Changing a minibinder against GrpE, step by step

The target was protein GrpE from the DPANN group, possibly a single domain of it: MKEVSKNKNAENNVSEAILEEKKDFLEDLKRVQADFENYIKRVEKEKEQLKLHAKSELLLRFIDIKEDFERALDKADEGVKMIYDNFNKILKEEGVKEIQAVGNVFNHVLHEAVSVADGSEDKVIDEIQKGYLLGDKVLRTSKVVIGKNSLDLGGN

The starting binder was: SPSDREEAIRELRRILRKLEDILAEIRRGGGVPDEIEDLAKAAEELLRQLRRALREYEEEVRRS

Computed backbone of the complex, before any changes:
């Protein structure tokens, strides 16, 4: 009885140790899986940010071309104007929008003030260079002139 | 005026070169990413239209 009892207790202890070790492995596997899933999510987010950055840089080069078209339009025929219109349609379909500047309150997120002139206080009174959005993201701020009351102007 | 037409041709050539440079850079990347595929296709069509228009415009200037 004692020798059989000792062997049965030892077998029970080994079985409990195996079961506890198996539970530990399962918890470790769940933790590794969760860590891997979090890593994958982070990598996917970083990839989306890189893709957005690359698209934004490309669209800025297309906007530079759009500005070249605008300089040429007065001297160009209807065929060139139609190409310009198609170009603008493509930008719009990609989600590019012009920033609304003149008549709005100055907003340092959307606008870059390049000078001050007599006009409505803190309003954009002129736009020197158009700004653009891609969805919610600012591709380029508008370069603007902001207004100041004539009594406050020091060097206009 | 002849001067105005020559200015227009210079600007159109500049636009053409910029568009060609963009497409060459996209092609050097070893493929067109899905995010810019539509933009690249549209740019290729614009390039073809612009080359045709520029050639016709240059012919008109040379004849006048």
């Amino acid at each position: 009885m004692k020798e059989v009892s000792k062997n049965k207790n030892a077998e029970n202890n080994v079985s409990e140790a195996i079961l506890e070790e198996k539970k530990d492995f399962l918890e470790d596997l769940k933790r590794v899986q969760a860590d891997f899933e979090n890593y994958i999510k982070r990598v996917e987010k970083e990839k989306e940010q890189l893709k957005l950055h690359a698209k934004s840089e490309l669209l800025l080069r297309f906007i530079d071309i759009k500005e070249d078209f605008e300089r040429a339009l007065d001297k160009a025929d209807e065929g060139v104007k139609m190409i310009y219109d198609n170009f603008n349609k493509i930008l719009k379909e990609e989600g590019v929008k012009e920033i609304q500047a003149v008549g709005n309150v100055f907003n340092h997120v959307l606008h870059e003030a390049v000078s001050v002139a007599d006009g409505s206080e803190d309003k954009v009174i002129d736009e020197i260079q158009k700004g653009y959005l891609l969805g919610d993201k600012v591709l380029r701020t508008s370069k603007v002139v902001i207004g100041k009351n004539s009594l406050d102007l020091g060097g206009n | 005026s002849p001067s105005d037409r020559e200015e227009a041709i210079r600007e159109l050539r500049r636009i053409l070169r910029k568009l060609e440079d963009i497409l060459a850079e996209i092609r050097r990347g070893g493929g067109v990413p899905d995010e810019i595929e539509d933009l690249a296709k549209a740019a290729e069509e614009l390039l073809r239209q612009l080359r045709r228009a520029l050639r016709e415009y240059e012919e008109e200037v040379r004849r006048s």

All the structures and outcomes here came from computational prediction, and none was measured in an experiment.

Step 1. In this binder, K18->N/D21->Q was predicted to reduce binding, so the starting design remained the parent. On the binder's first helix, K18 had formed salt bridges with the target's D64 and D68 and rested against its I65, while D21 only grazed the target's R61. The variant could not be placed reliably. Losing a long, positive side chain beside an acidic patch was the likelier cause, though the changes were not separated.

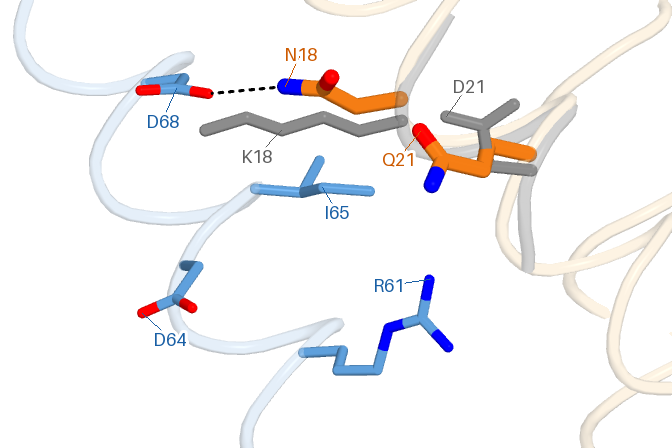
K18->N/D21->Q with the target's R61, D64, I65 and D68, showing old side chains in gray, new ones in orange and target residues in blue. Only one of the repeated predictions is pictured each time, with dashes for its possible hydrogen bonds; a bond that most other predictions lack is treated as absent in the text.

Step 2. The short version for I15->K/Y57->R: much worse predicted binding, and the parent stayed. I15 had lain against the target's D68 and F69. Y57, on the binder's second helix, had hydrogen-bonded to the backbone of the target's K75 and leaned on its D77. Each new positive charge had an acid nearby, yet no dependable pose emerged, which suggested that charge was a poor substitute for packing at one or both sites.

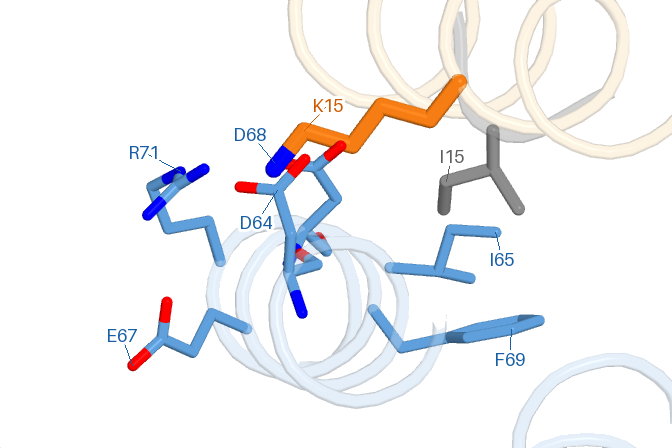
I15->K laid onto the earlier design's pose, with the target's D64, I65, E67, D68, F69 and R71.

Step 3. Put simply, L19->Y/D38->E made the binder stick less tightly in the prediction, and it was dropped. L19, on the first helix, had touched the target's I65, and D38, on the second, had hardly reached the target's E94. The variant's placement was uncertain. A bulky ring with a polar tip may have fitted badly in the leucine's hydrophobic niche.

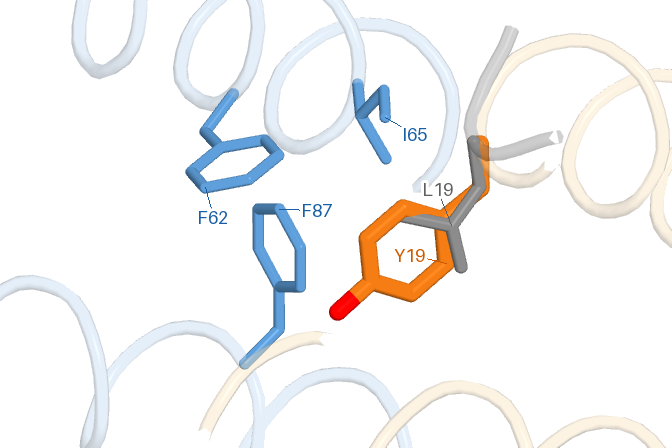
L19->Y with the target's F62, I65 and F87.

Step 4. In this binder, D4->E/L39->M/Y57->L lowered predicted binding and was not kept. On the second helix, M39 met the same target residues as the leucine had: L58, L59, F62 and E94. However, E4, early in the first helix, only brushed the target's K75, where D4 had packed. L57 gave up the tyrosine's hydrogen bond and scarcely reached the target's D77. The loosening around K75 and D77 seemed the best explanation.

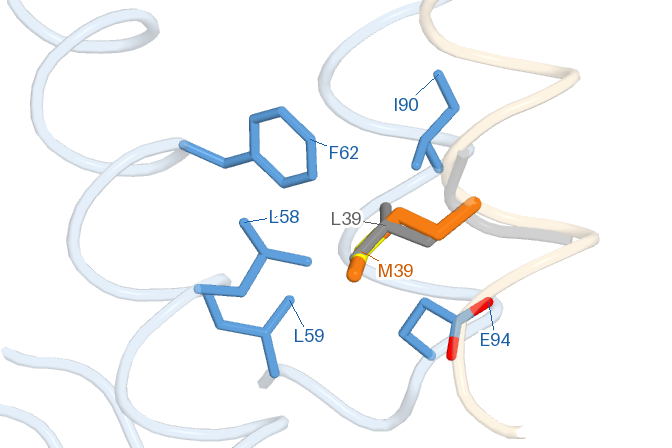
L39->M with the target's L58, L59, F62, I90 and E94.

Step 5. The short version for E35->D/Y57->K: binding was expected to be far worse, so the parent stood. E35, at the start of the second helix, had rested on the target's K51, and aspartate kept its charge with less reach. Lysine at 57 offered neither the ring nor the hydroxyl of tyrosine. Without a trustworthy pose, either loss could have been responsible.

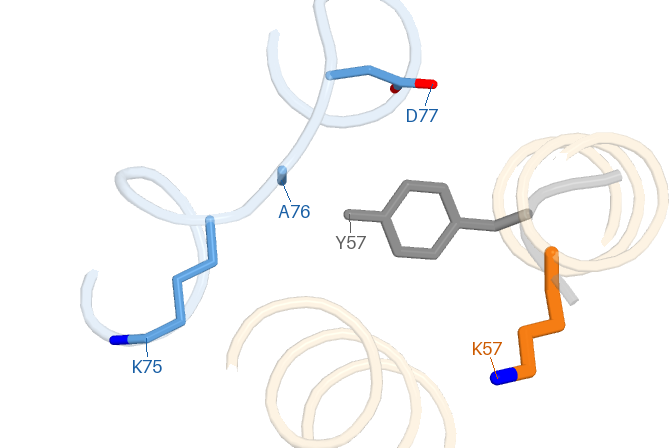
Y57->K laid onto the earlier design's pose, with the target's K75, A76 and D77.

Step 6. Put simply, E25->Q/L39->F loosened the binder's predicted grip, and it was set aside. On the first helix, Q25 made a hydrogen bond to the target's R61 where E25 had made a salt bridge. F39 kept the target's L59, F62 and E94 and reached its I90 and L91, but left L58. The ring may have sat less comfortably than leucine, or the lost charge may have mattered.

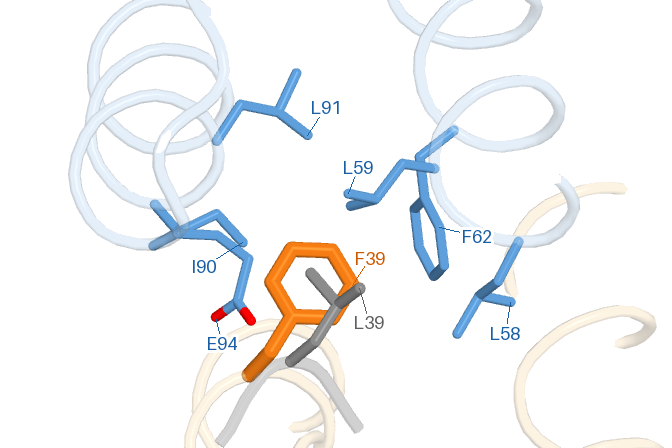
L39->F with the target's L58, L59, F62, I90, L91 and E94.

Step 7. In this binder, D4->R/A53->I was predicted to boost binding greatly, and the variant became the parent. A53, on the second helix, had only skimmed the target's I83, whereas I53 settled against both I83 and G79. Glycine has no side chain, so isoleucine plausibly filled the space above it. R4 traded packing on the target's K75 for a hydrogen bond to the backbone of its D74. The binder's E11 and E60 also no longer sat close to the target's acidic D68 and D77, respectively. Neither change could claim the gain alone.

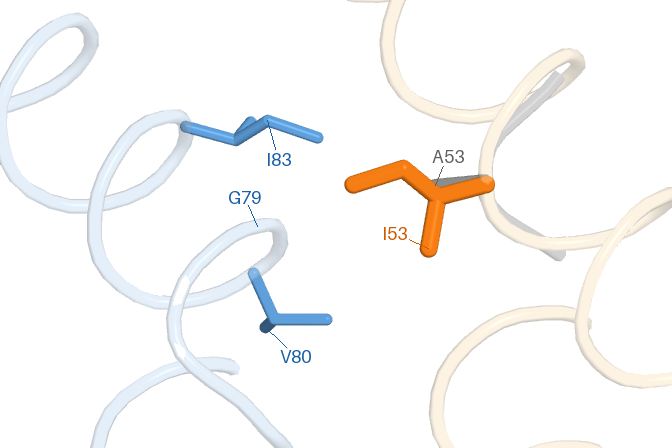
A53->I with the target's G79, V80 and I83.

Step 8. The short version for R4->Y/R5->K/R14->K: far worse computed binding, and no new parent. Y4 looked well placed, hydrogen-bonding to the backbone of the target's D74 and K75. But K5 lost the arginine's faint contact with the target's D77, and K14 lost a salt bridge to its D68 while escaping the like charge of its R71. The binder's L19 also came off the target's F62. These losses may have added up, though none was an obvious cause.

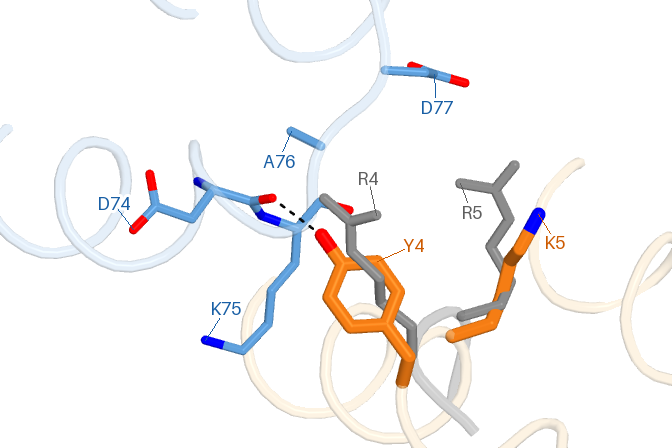
R4->Y/R5->K with the target's D74, K75, A76 and D77.

Step 9. Put simply, A8->L/I36->L tightened predicted binding, and both changes were carried forward. Like the residues they replaced, L8 on the first helix lay against the target's K75, and L36 on the second against its K55 and L58. The unchanged partners did not explain the gain. Leucine might have covered the hydrocarbon stem of K75 better than alanine, and it generally suits a helix better than isoleucine.

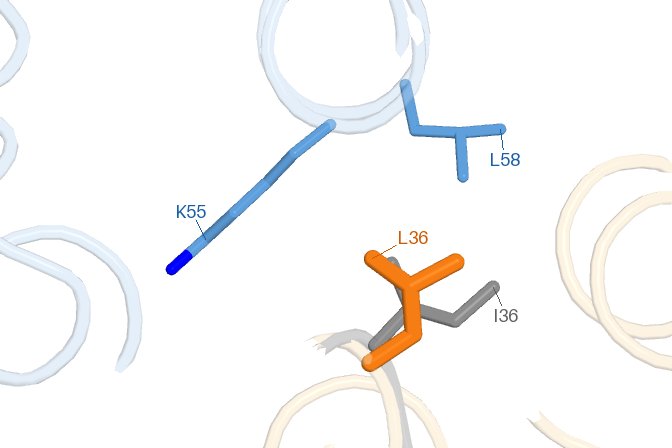
I36->L with the target's K55 and L58.

Step 10. In this binder, L12->M/I15->F weakened modelled binding, and the parent was retained. F15 kept the target's D68 and F69 and added its A72 and L73, but M12 lost the leucine's hold on the target's V80. Nearby, the binder's E7 and L8 stopped packing against the target's K75, and E11 left its A72. Despite gains farther along the interface, the larger ring may have pried this end of the first helix away.

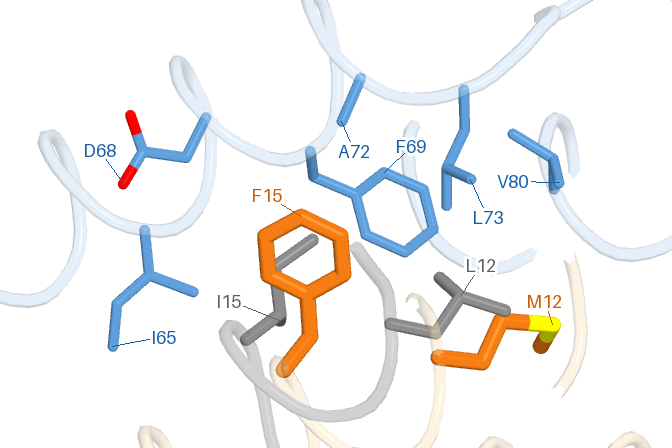
L12->M/I15->F with the target's I65, D68, F69, A72, L73 and V80.

Step 11. The short version for R5->H/E35->V/A42->L: much poorer predicted binding, so it went no further. In this parent, R5 had formed a salt bridge with the target's D77, E35 had touched its K51, and A42, on the second helix, had nestled against its I90. The binder shifted to a different pose, in which none of the new residues kept a consistent contact. Leucine may have been too large for the alanine's slot, although the polar losses could also have contributed.

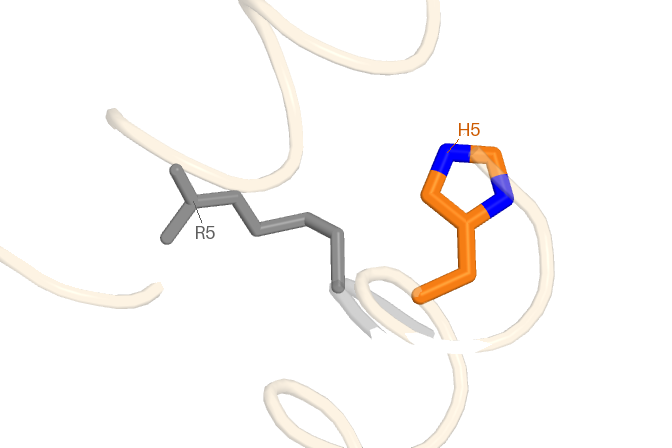
R5->H, with the old binder laid onto the new pose and no target residue near enough to draw.

Step 12. Put simply, R14->N/D21->L left the binder sticking about as before in the prediction, and the parent stayed. N14 removed a positive charge near the target's R71 and just brushed its D68. L21 was as marginal to the target's R61 as the aspartate had been. The binder's E11 gained a salt bridge to the target's K75, while its Q49 lost a hydrogen bond to the target's N86. Both changed positions appeared peripheral.

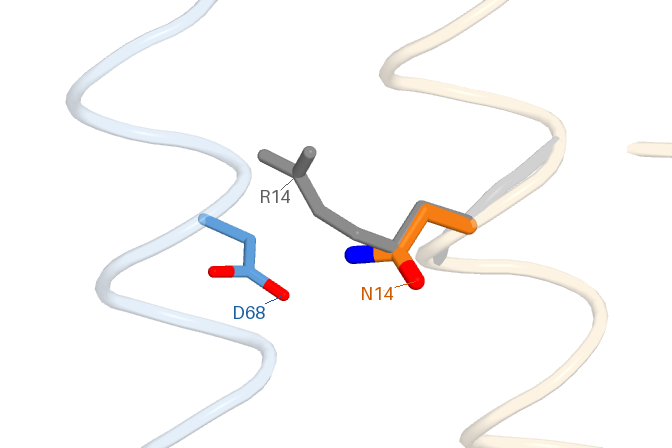
R14->N with the target's D68.

Step 13. In this binder, R14->S/V61->L did not appreciably alter predicted binding and was not adopted. S14 made no lasting contact with the target, and neither did valine or leaucine at 61, near the end of the second helix. The binder's E11 again paired with the target's K75. Arginine at 14 thus seemed dispensable, making its loss an unlikely sole explanation for step 8.

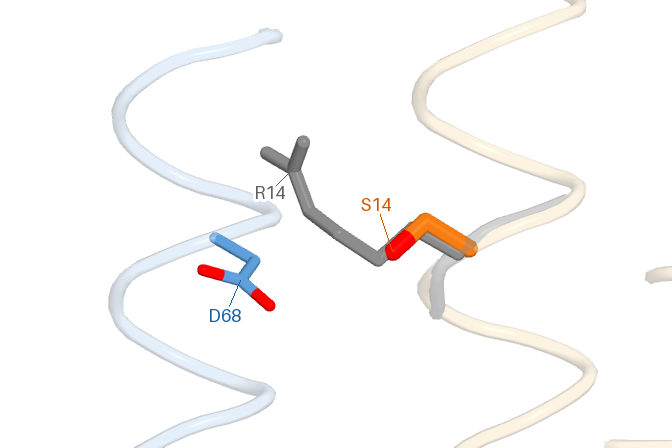
R14->S with the target's D68.

Step 14. The short version for D21->M/Y57->M: worse expected binding, leaving the parent in place. M21 remained on the fringe of the target's R61. Y57 had hydrogen-bonded to the target's D77 and covered both D77 and V80, but M57 only grazed V80, and the binder's I53 lost V80 too. Since position 21 had tolerated leucine, the missing tyrosine was the stronger suspect.

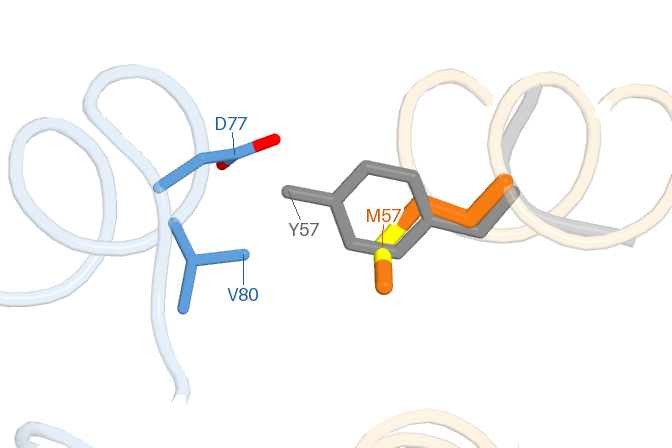
Y57->M with the target's D77 and V80.

Step 15. Put simply, R4->K/E11->Q left the predicted grip much as it was, and the parent was kept. Q11, on the first helix, rested on the target's A72 as the glutamate had, so its charge seemed unimportant. K4 gave up the hydrogen bond to the backbone of the target's D74 and only skimmed its K75, apparently at little cost.

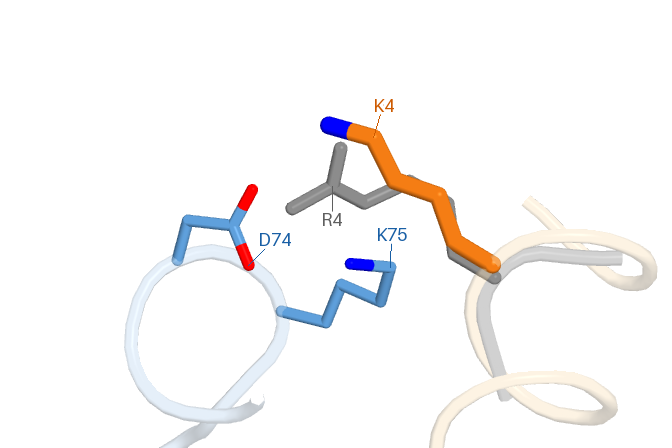
R4->K with the target's D74 and K75.

Step 16. In this binder, L8->A/P33->D/L50->F sharply reduced predicted binding and was discarded. A8 still touched the target's K75, and F50, on the second helix, met the same F69 and I83 of the target as leucine had. D33, in the binder's loop, made a glancing contact with the target's K51. Elsewhere, the binder's E35 left K51, its Q49 left I83, and its Y57 lost the hydrogen bond to the target's D77. A bulkier residue 50 or a loop without proline may have unsettled the second helix, and undoing L8 may have added to the cost.

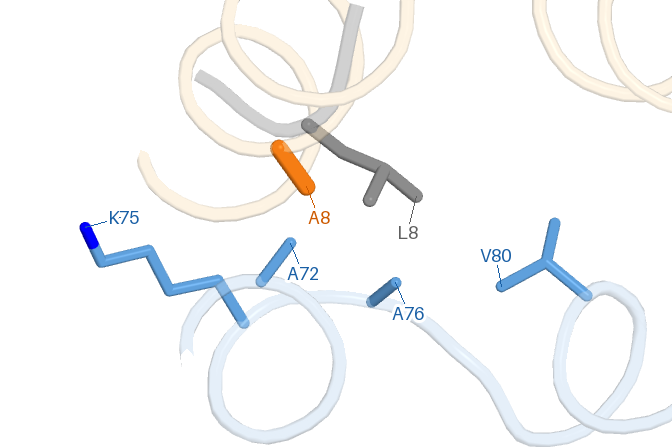
L8->A with the target's A72, K75, A76 and V80.

Step 17. The short version for R4->N/E25->I: probably no real change in predicted binding, and the same parent. I25 kept the target's L58 and replaced the salt bridge to its R61 with packing, so that charge pair seemed optional. N4, like K4, missed the target's D74 and hardly met its K75. This pointed toward I53 as the larger contributor in step 7, without proving it.

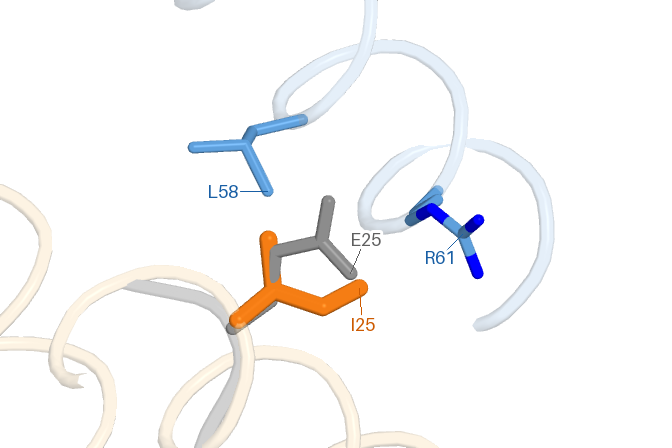
E25->I with the target's L58 and R61.

Step 18. Put simply, E11->M/E25->D/L46->T made the binder stick more tightly in the prediction, and it became the parent. M11 extended from the target's A72 to its R71, whose stem suits a flexible nonpolar neighbour. D25 kept the salt bridge to the target's R61 but released its L58, which the binder's I22 and L39 picked up. On the second helix, the smaller T46 kept the target's F87, left its N86 and I90, and reached its F69. The binder's E7 gained a salt bridge to the target's K75, while its L19 and A43 came off the target's F62. The helices may have reseated more favorably, but no single change could be credited.

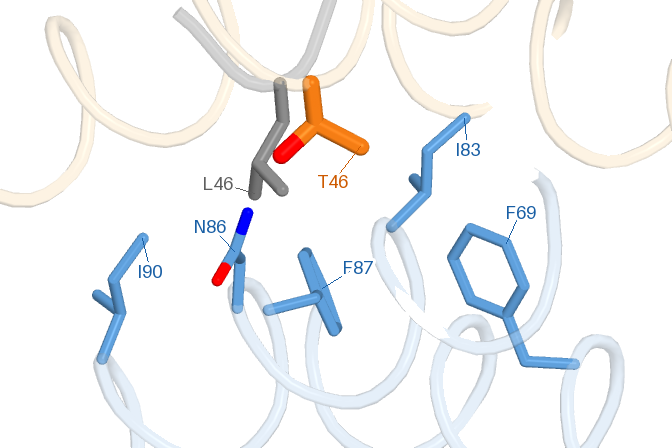
L46->T with the target's F69, I83, N86, F87 and I90.

That last parent was the best design overall, with a confidently modelled interface and far better predicted binding than the start. It carried D4->R/A8->L/E11->M/E25->D/I36->L/L46->T/A53->I, and its sequence was: SPSRREELIRMLRRILRKLEDILADIRRGGGVPDELEDLAKAAEETLRQLRRILREYEEEVRRS

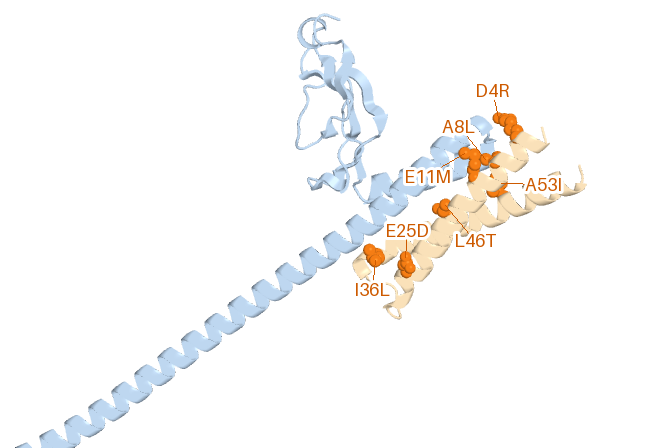
The whole final complex, with the target in pale blue, the binder in pale orange and side chains that differ from the start as orange spheres.

So what did this target want? The predictions favored two helices presenting mostly aliphatic side chains to its hydrophobic face. The binder's L12, I15, L19, I22 and I26 covered the target's V80, F69, I65, F62 and L58. The binder's L36 and L39 lay around the target's L58, a small A42 faced its I90, T46 and L50 met its F69, and I53 covered its G79, V80 and I83.

At the edges, the predictions favored the binder's K18 beside the target's D64 and D68, its nonpolar L8 and M11 along the target's K75 and R71, and its Y57, offering both a ring and a hydrogen bond at the target's D77. Binder positions 4, 14, 21, 25 and 61 accepted some substitutions with little predicted effect.

The predictions argued against aromatic rings at binder positions 15, 19, 39 and 50, a charge at 15, extra bulk at 42, and replacing R5, L12, K18, E35 or Y57. Every one of those changes came with others, so each warning remained an inference.